Picture a phenylalanine sitting in a loop at the edge of a helix, a broad greasy ring that a binder can either cover or leave exposed. It belongs to our target, a bacterial YbaK/aminoacyl-tRNA synthetase-associated domain-containing protein, and the binder facing it is a nanobody. Everything said here about structure and binding comes from a prediction model; no assay has measured any of it.

Target sequence: MTPQEQQVATHLASLGIPFTCYEHPPVSTAEEAEKYWAGIDAFHCKNLFLRNQKGDRHYLVIVKHLKRADLRAVADQIGDGRFSFASPERLMTHLGLTPGSVSPFGLINDADHGVRVVLDRDLKAATLVSFHPNINTATITLTWADFLRFLESCGNRVLYVTV

Starting nanobody: QVQLVESGGGLVQTGGSLRLSCAASGRTDHLAVMGWFRQAPGKEREFVSSIHWGNERTFYANSVKGRFTISRDNAKNTVYLQMNSLKAEDTAVYYCAAFHLRNRGFNIREGYLYWGQGTQVTVSS

Residues are numbered sequentially along each chain, so the nanobody numbers follow no antibody scheme. That loop phenylalanine is F19 of the target. Beside it lie a helix carrying Q6, A9, T10, A13, S14 and L15, and a strand running from T20 to E23.

How does the starting nanobody hold this surface? In CDR3, its F99 sits against target A9, T10, A13 and F19, L101 lies on Q6, and Y112 contacts A13 and hydrogen-bonds to its backbone. In CDR2, S50 hydrogen-bonds to the backbone of S14, while F59 covers S14 and L15. V33 in CDR1 meets A13, and framework F47 rests on L15 and G16. This is our first working design, and each candidate is judged against the working design of its moment.

## Candidate 1: G111Y

Binder G111, in CDR3, has only slight contact with target F19. Could I trouble you to assess whether G111Y turns this into a better or a worse binder?

Prediction: A worse binder, by a large margin, so G111 stays. The new tyrosine does reach A9 and F19, and its backbone hydrogen-bonds with F19. But the whole pose shifts, and F99 gives up A9 and T10. Perhaps the bulky side chain costs more than its own contacts return.

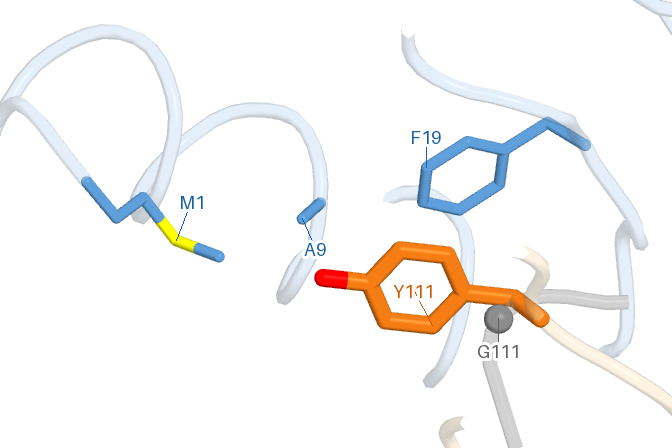
Binder G111Y, with the old residue in gray, the new tyrosine in orange and target residues M1, A9 and F19 in blue. These views use one predicted model apiece and draw its polar contacts as dashes; only those that persist from model to model count as bonds in the text.

## Candidate 2: I108D

CDR3 residue I108 grazes target T20. Is I108D harmful or helpful to the complex with the target?

Prediction: Harmful, and strongly so; isoleucine is kept. The model finds no reliable placement for this candidate, so there are no new contacts to read. A likely reason is that aspartate swaps a greasy side chain for a charged one.

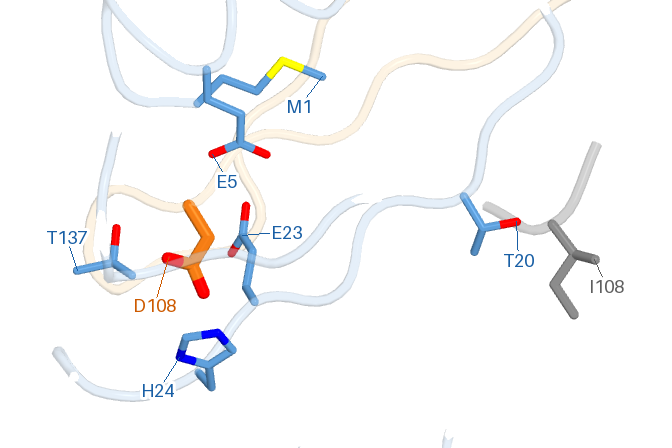
Binder I108D laid onto the earlier design's pose, near target residues M1, E5, T20 and E23.

## Candidate 3: F106P/E110M

Two CDR3 replacements arrive together. F106 brushes target E23, and E110 brushes F19. Would one anticipate the F106P/E110M variant to bind the target less well than the working design?

Prediction: No, comparable binding is anticipated, and the working design stands unchanged. M110 now lies against M1 and F19 and forms a backbone hydrogen bond with F19, while P106 has no steady contact. F99 loses T10. Gains and losses may roughly cancel, but the pair cannot be untangled.

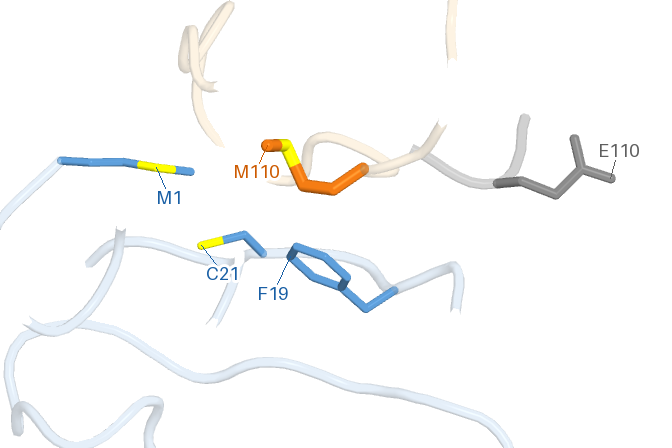
Binder E110M, with the old binder laid onto the new pose, beside target residues M1, F19 and C21.

## Candidate 4: F106I/G111L

The same F106, near E23, becomes isoleucine, and G111, near F19, becomes leucine. Say whether F106I/G111L raises binding.

Prediction: It doesn't; it lowers it greatly, and neither replacement is adopted. The modelled pose is too uncertain to give contacts. Is the isoleucine or the leucine to blame? From this pair alone, nobody can say.

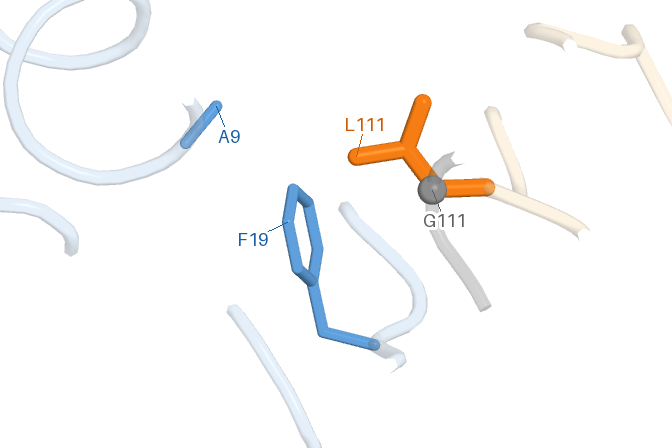
Binder G111L, from the paired candidate, beside target residues A9 and F19.

## Candidate 5: F59L

F59, in CDR2, covers target S14 and L15. Could I trouble you to assess whether F59L makes a better or a worse binder?

Prediction: A worse binder, and F59 remains. Leucine still touches S14 and L15, yet F99 leaves A9 and T10 for I17 and P18, and F47 loses G16. Leucine is smaller and lacks the aromatic ring, which may be why the same two neighbors are covered less well.

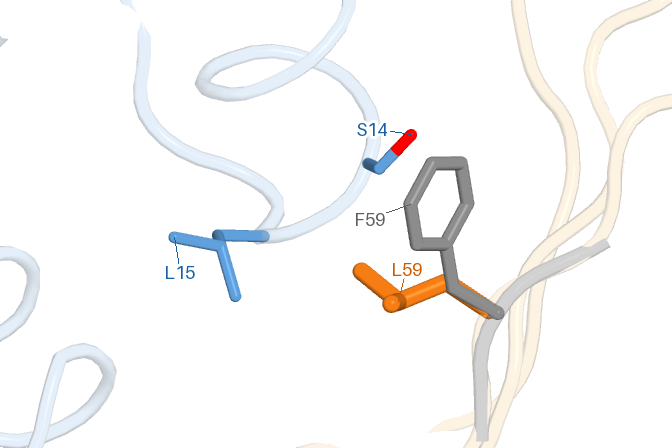
Binder F59L, with the old binder laid onto the new pose, against target residues S14 and L15.

## Candidate 6: F59L/L101W

Now F59L returns, joined by L101W in CDR3, where L101 lies on target Q6. Is the pair harmful or helpful to the complex?

Prediction: Harmful, by a large margin; both original residues stay. No trustworthy pose emerges. F59L alone is already predicted to weaken binding, though less severely, so the tryptophan may add to the damage, perhaps through its size. It is never tried alone, so this remains a suspicion.

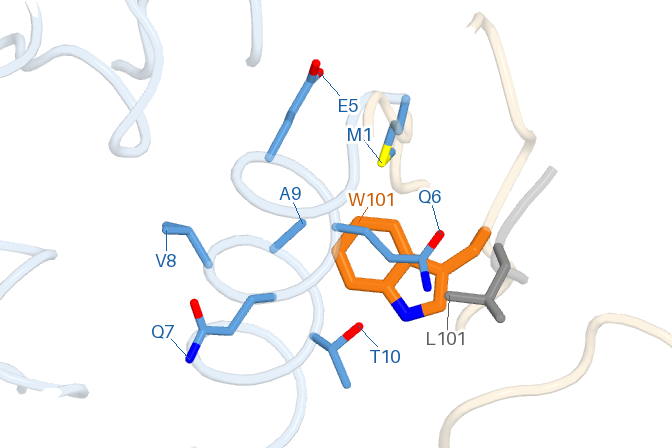
Binder L101W laid onto the earlier design's pose, near target residues E5, Q6, A9 and T10.

## Candidate 7: G111N

Back to G111 and its light touch on target F19. Would one anticipate the G111N variant to bind less well than the working design?

Prediction: Yes, much weaker binding is anticipated, and glycine is retained. The model cannot place this candidate with confidence. Asparagine is smaller than tyrosine and polar, yet it fares badly too, which suggests that any sizeable side chain here is a burden.

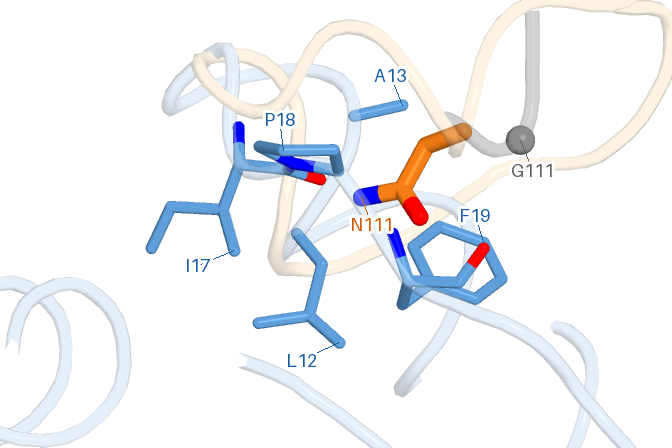
Binder G111N laid onto the earlier design's pose, near target residues A13, I17, P18 and F19.

## Candidate 8: S50D/R104I

In CDR2, S50 touches target S14 and hydrogen-bonds to its backbone. In CDR3, R104 has no steady contact with the target. Say whether S50D/R104I raises binding.

Prediction: It doesn't; it lowers it sharply, and the working design keeps both residues. No dependable pose is left to interpret. Suspicion falls on position 50, the one with contacts to lose, but the pair does not prove it.

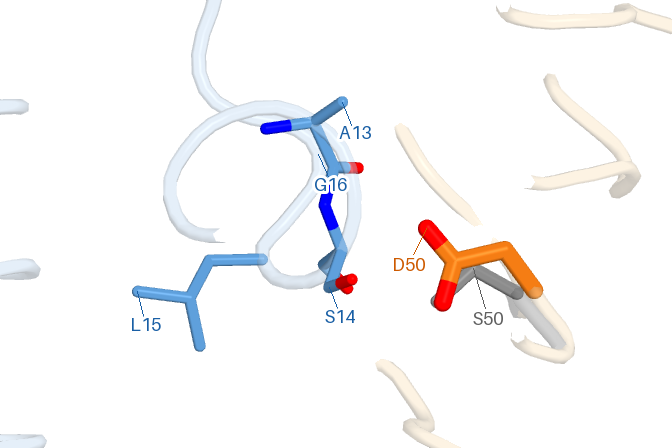
Binder S50D, from the paired candidate, laid onto the earlier design's pose near target residues A13, S14 and L15.

## Candidate 9: S50D

What if S50D comes alone, with the same S14 contacts at stake? Could I trouble you to say whether the binder becomes better or worse?

Prediction: A worse binder, again by a large margin, so serine stays. The pose is again unreliable. This single replacement is enough to spoil the modelled complex, probably because aspartate is larger and charged where a small neutral side chain fits.

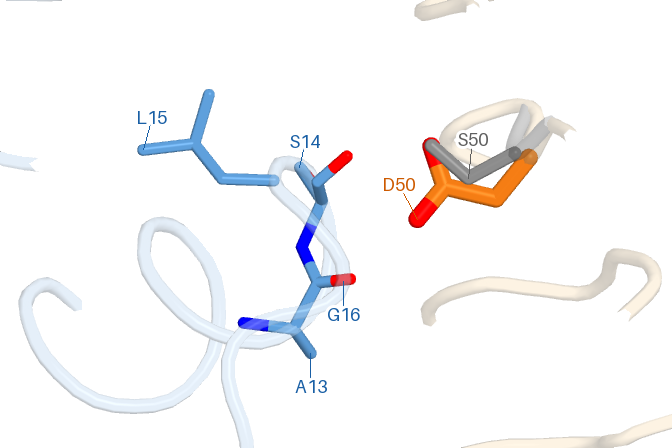
Binder S50D alone, laid onto the earlier design's pose near target residues A13, S14, L15 and G16.

## Candidate 10: G111L

Here is the leucine of candidate 4 without its partner, again replacing the glycine that skims target F19. Is G111L harmful or helpful?

Prediction: Harmful, and greatly so; G111 is kept. The model offers no firm pose. So G111L needs no help from F106I to do damage. Tyrosine, asparagine and leucine differ in chemistry but share one feature, a side chain much larger than glycine's.

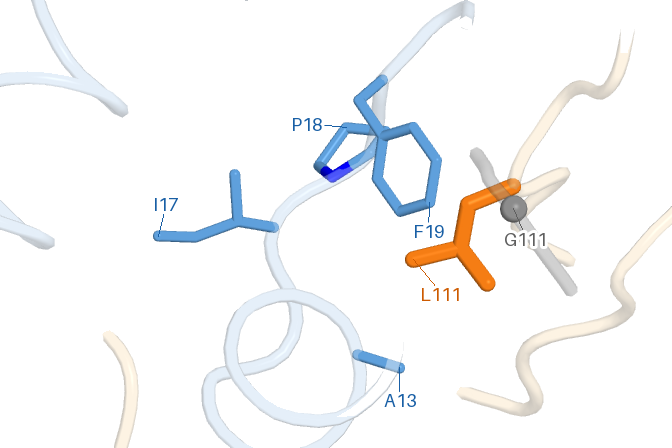
Binder G111L alone, beside target residues A13, I17, P18 and F19.

## Candidate 11: R109D

CDR3 residue R109 makes slight contact with target F19. Would one anticipate the R109D variant to bind less well than the working design?

Prediction: Yes, weaker binding is anticipated, and arginine remains. D109 has no steady contact, and Y112 loses its packing on A13, although V33 and F47 both gain S14. Target E5 and E23 give this side of the site negative charge, so an acid is plausibly unwelcome.

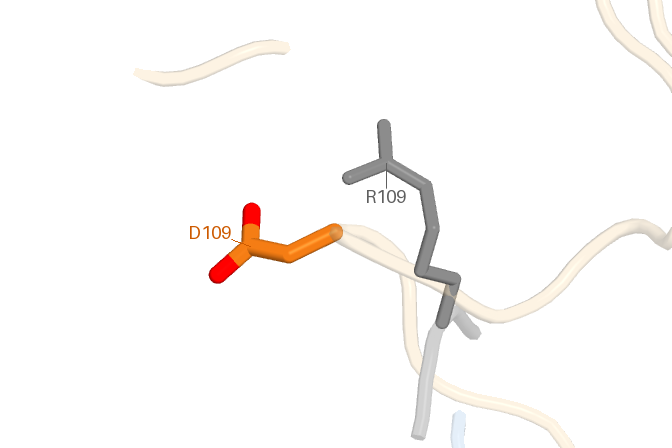
Binder R109D, with the old binder laid onto the new pose and no target residue close enough to be drawn.

## Candidate 12: L101D

L101, in CDR3, rests on target Q6. Say whether L101D raises binding.

Prediction: It doesn't; it lowers it, and leucine stays. The aspartate still packs on Q6, so the list of contacts hides the difference. A charged side chain in place of a greasy one is the likeliest cause.

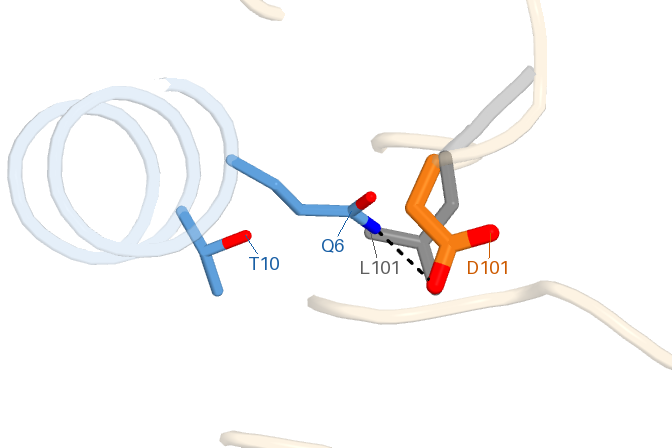
Binder L101D beside target residues Q6 and T10.

## Candidate 13: S50P/F99M

Two contact residues change at once: S50, bonded to the backbone of target S14, and F99, which covers A9, T10, A13 and F19. Does S50P/F99M give a better or a worse binder?

Prediction: A worse binder, by a wide margin; neither replacement is carried forward. The pose cannot be trusted. Proline's side chain cannot make serine's hydrogen bond, and methionine lacks an aromatic ring. Either loss could matter, and their shares remain unknown.

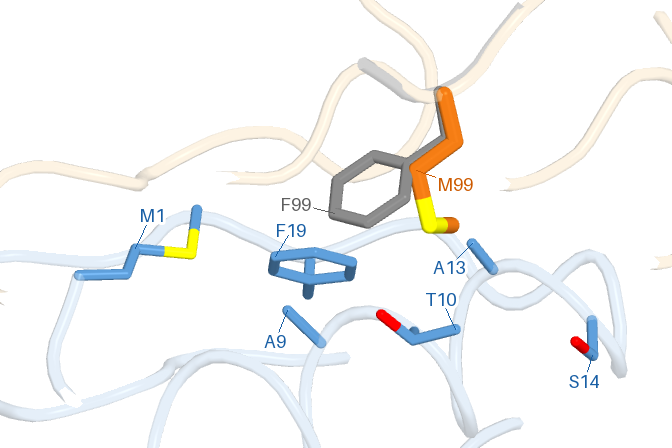
Binder F99M laid onto the earlier design's pose, near target residues A9, T10, A13 and F19.

## Candidate 14: R104Y/F106S

Still in CDR3, R104 has no steady target contact and F106 only brushes target E23. Is R104Y/F106S harmful or helpful to the complex?

Prediction: Helpful, and both replacements enter the working design. Neither new residue steadily touches the target. Instead, neighboring N107 gains a side-chain hydrogen bond to the backbone of E23. Perhaps the loop now presents N107 better, but which replacement deserves the credit is unresolved.

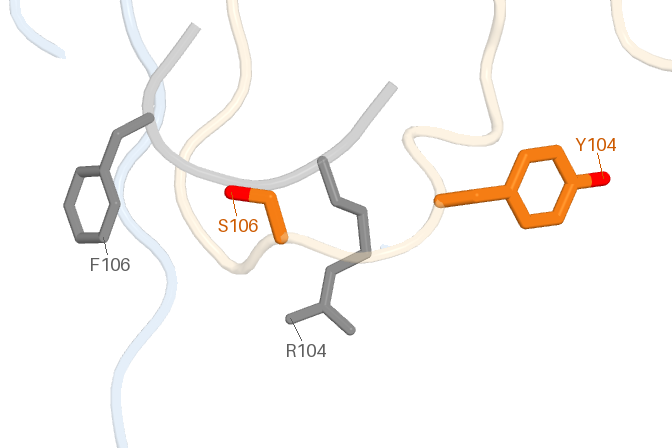
Binder R104Y/F106S, with the old binder laid onto the new pose and no target residue close enough to be drawn.

## Candidate 15: F59G

In the updated working design, F59 still covers target S14 and L15. Would one anticipate the F59G variant to bind less well?

Prediction: Yes, weaker binding is anticipated, so F59 stays. G59 has no steady contact, and F37 loses G16. R109 gains a salt bridge with E5, evidently not enough to compensate. The plain inference is that glycine has no side chain with which to cover S14 and L15.

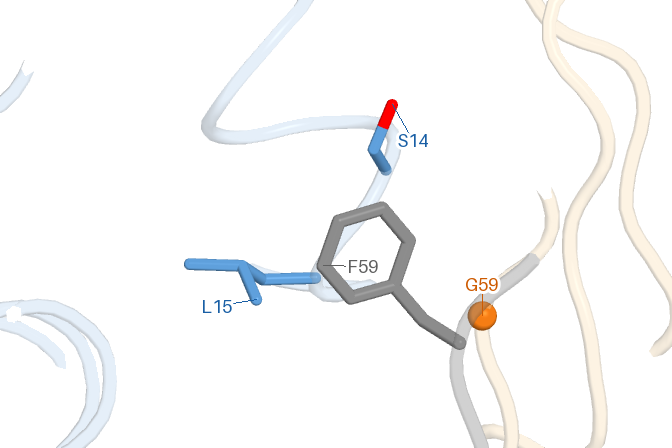
Binder F59G beside target residues S14 and L15.

## Candidate 16: R109Y

In the current working design, R109 packs on target M1, forms a salt bridge with E23 and shares a backbone hydrogen bond with C21. Say whether R109Y raises binding.

Prediction: It does, and Y109 joins the working design. The salt bridge goes, but the backbone bond with C21 stays. The tyrosine packs on M1, E5, F19, C21 and E23 and hydrogen-bonds to E5. An aromatic ring with a polar hydroxyl plausibly suits this mix of greasy and acidic neighbors.

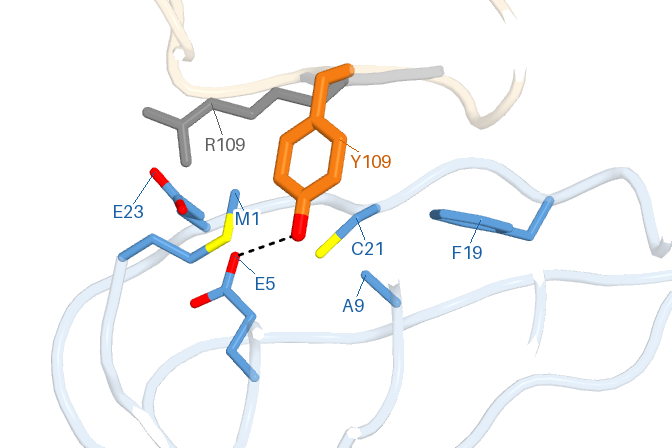
Binder R109Y among target residues M1, E5, F19, C21 and E23.

## Candidate 17: Y109D

The new Y109, with its contacts to target M1, E5, F19, C21 and E23, is now itself replaced. Does Y109D make a better or a worse binder?

Prediction: A worse binder, by a large margin; tyrosine is kept. No confident placement survives. Aspartate gives up the ring and probably meets repulsion from E5 and E23, in line with the earlier aspartate at this position.

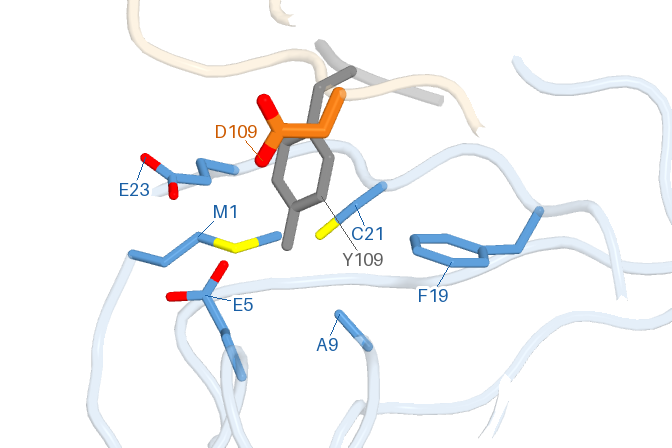
Binder Y109D near target residues M1, E5, F19, C21 and E23.

## Candidate 18: L113A

L113, late in CDR3, has no steady contact with the target. Is L113A harmful or helpful?

Prediction: Helpful, and alanine is carried forward. A113 has no steady target contact either, and no other contact changes. The contacts simply do not explain this gain.

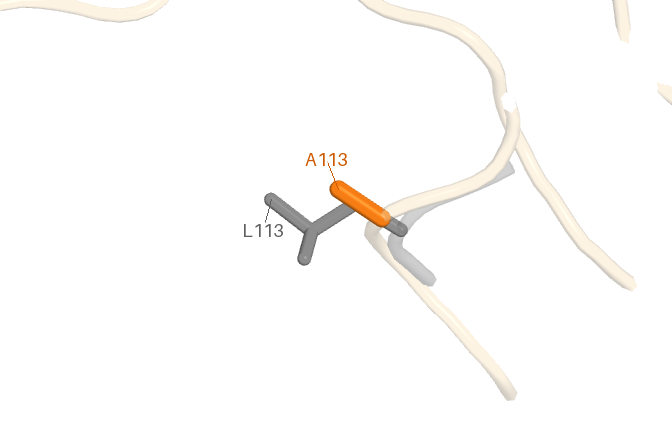
Binder L113A, with no target residue close enough to be drawn.

## What the site asks for

The last working design is the overall best, carrying R104Y, F106S, R109Y and L113A. It is predicted to bind far better than the starting nanobody, in a confidently modelled pose.

Final nanobody: QVQLVESGGGLVQTGGSLRLSCAASGRTDHLAVMGWFRQAPGKEREFVSSIHWGNERTFYANSVKGRFTISRDNAKNTVYLQMNSLKAEDTAVYYCAAFHLRNYGSNIYEGYAYWGQGTQVTVSS

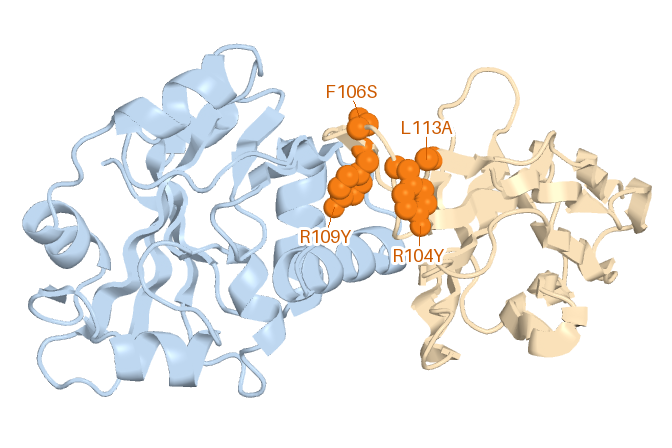
The whole final complex, with the target in pale blue, the binder in pale orange and the side chains changed from the start as orange spheres.

So what does this target want from a binder? Against the helix, the predictions favor a large aromatic at position 59 over S14 and L15, since both leucine and glycine fare worse. They favor a small serine at 50, bonded to the backbone of S14; aspartate fails there alone, and proline fails in a pair. Position 101 prefers greasy leucine to aspartate over Q6, while tryptophan remains unresolved. F99 covers A9, T10, A13 and F19, but its replacement is tested only alongside another. V33, F47 and Y112 also hold the helix side, and none of them is ever varied.

Along the strand, tyrosine is favored at 109, where it meets M1, F19, C21, E23 and E5, and aspartate is disfavored in both settings tried. N107 bonds to E23, and I108, which packs on Y22 in the final model, should not become aspartate. Beside F19, glycine is favored at 111, because every larger side chain tried there is predicted to do great harm.

The broad lesson is to cover the greasy patches, keep S50 and G111 small, and avoid placing acids near E5 and E23. The gains from R104Y/F106S and L113A add a caution: residues without steady target contact can still shift a prediction, for reasons the contacts may not reveal.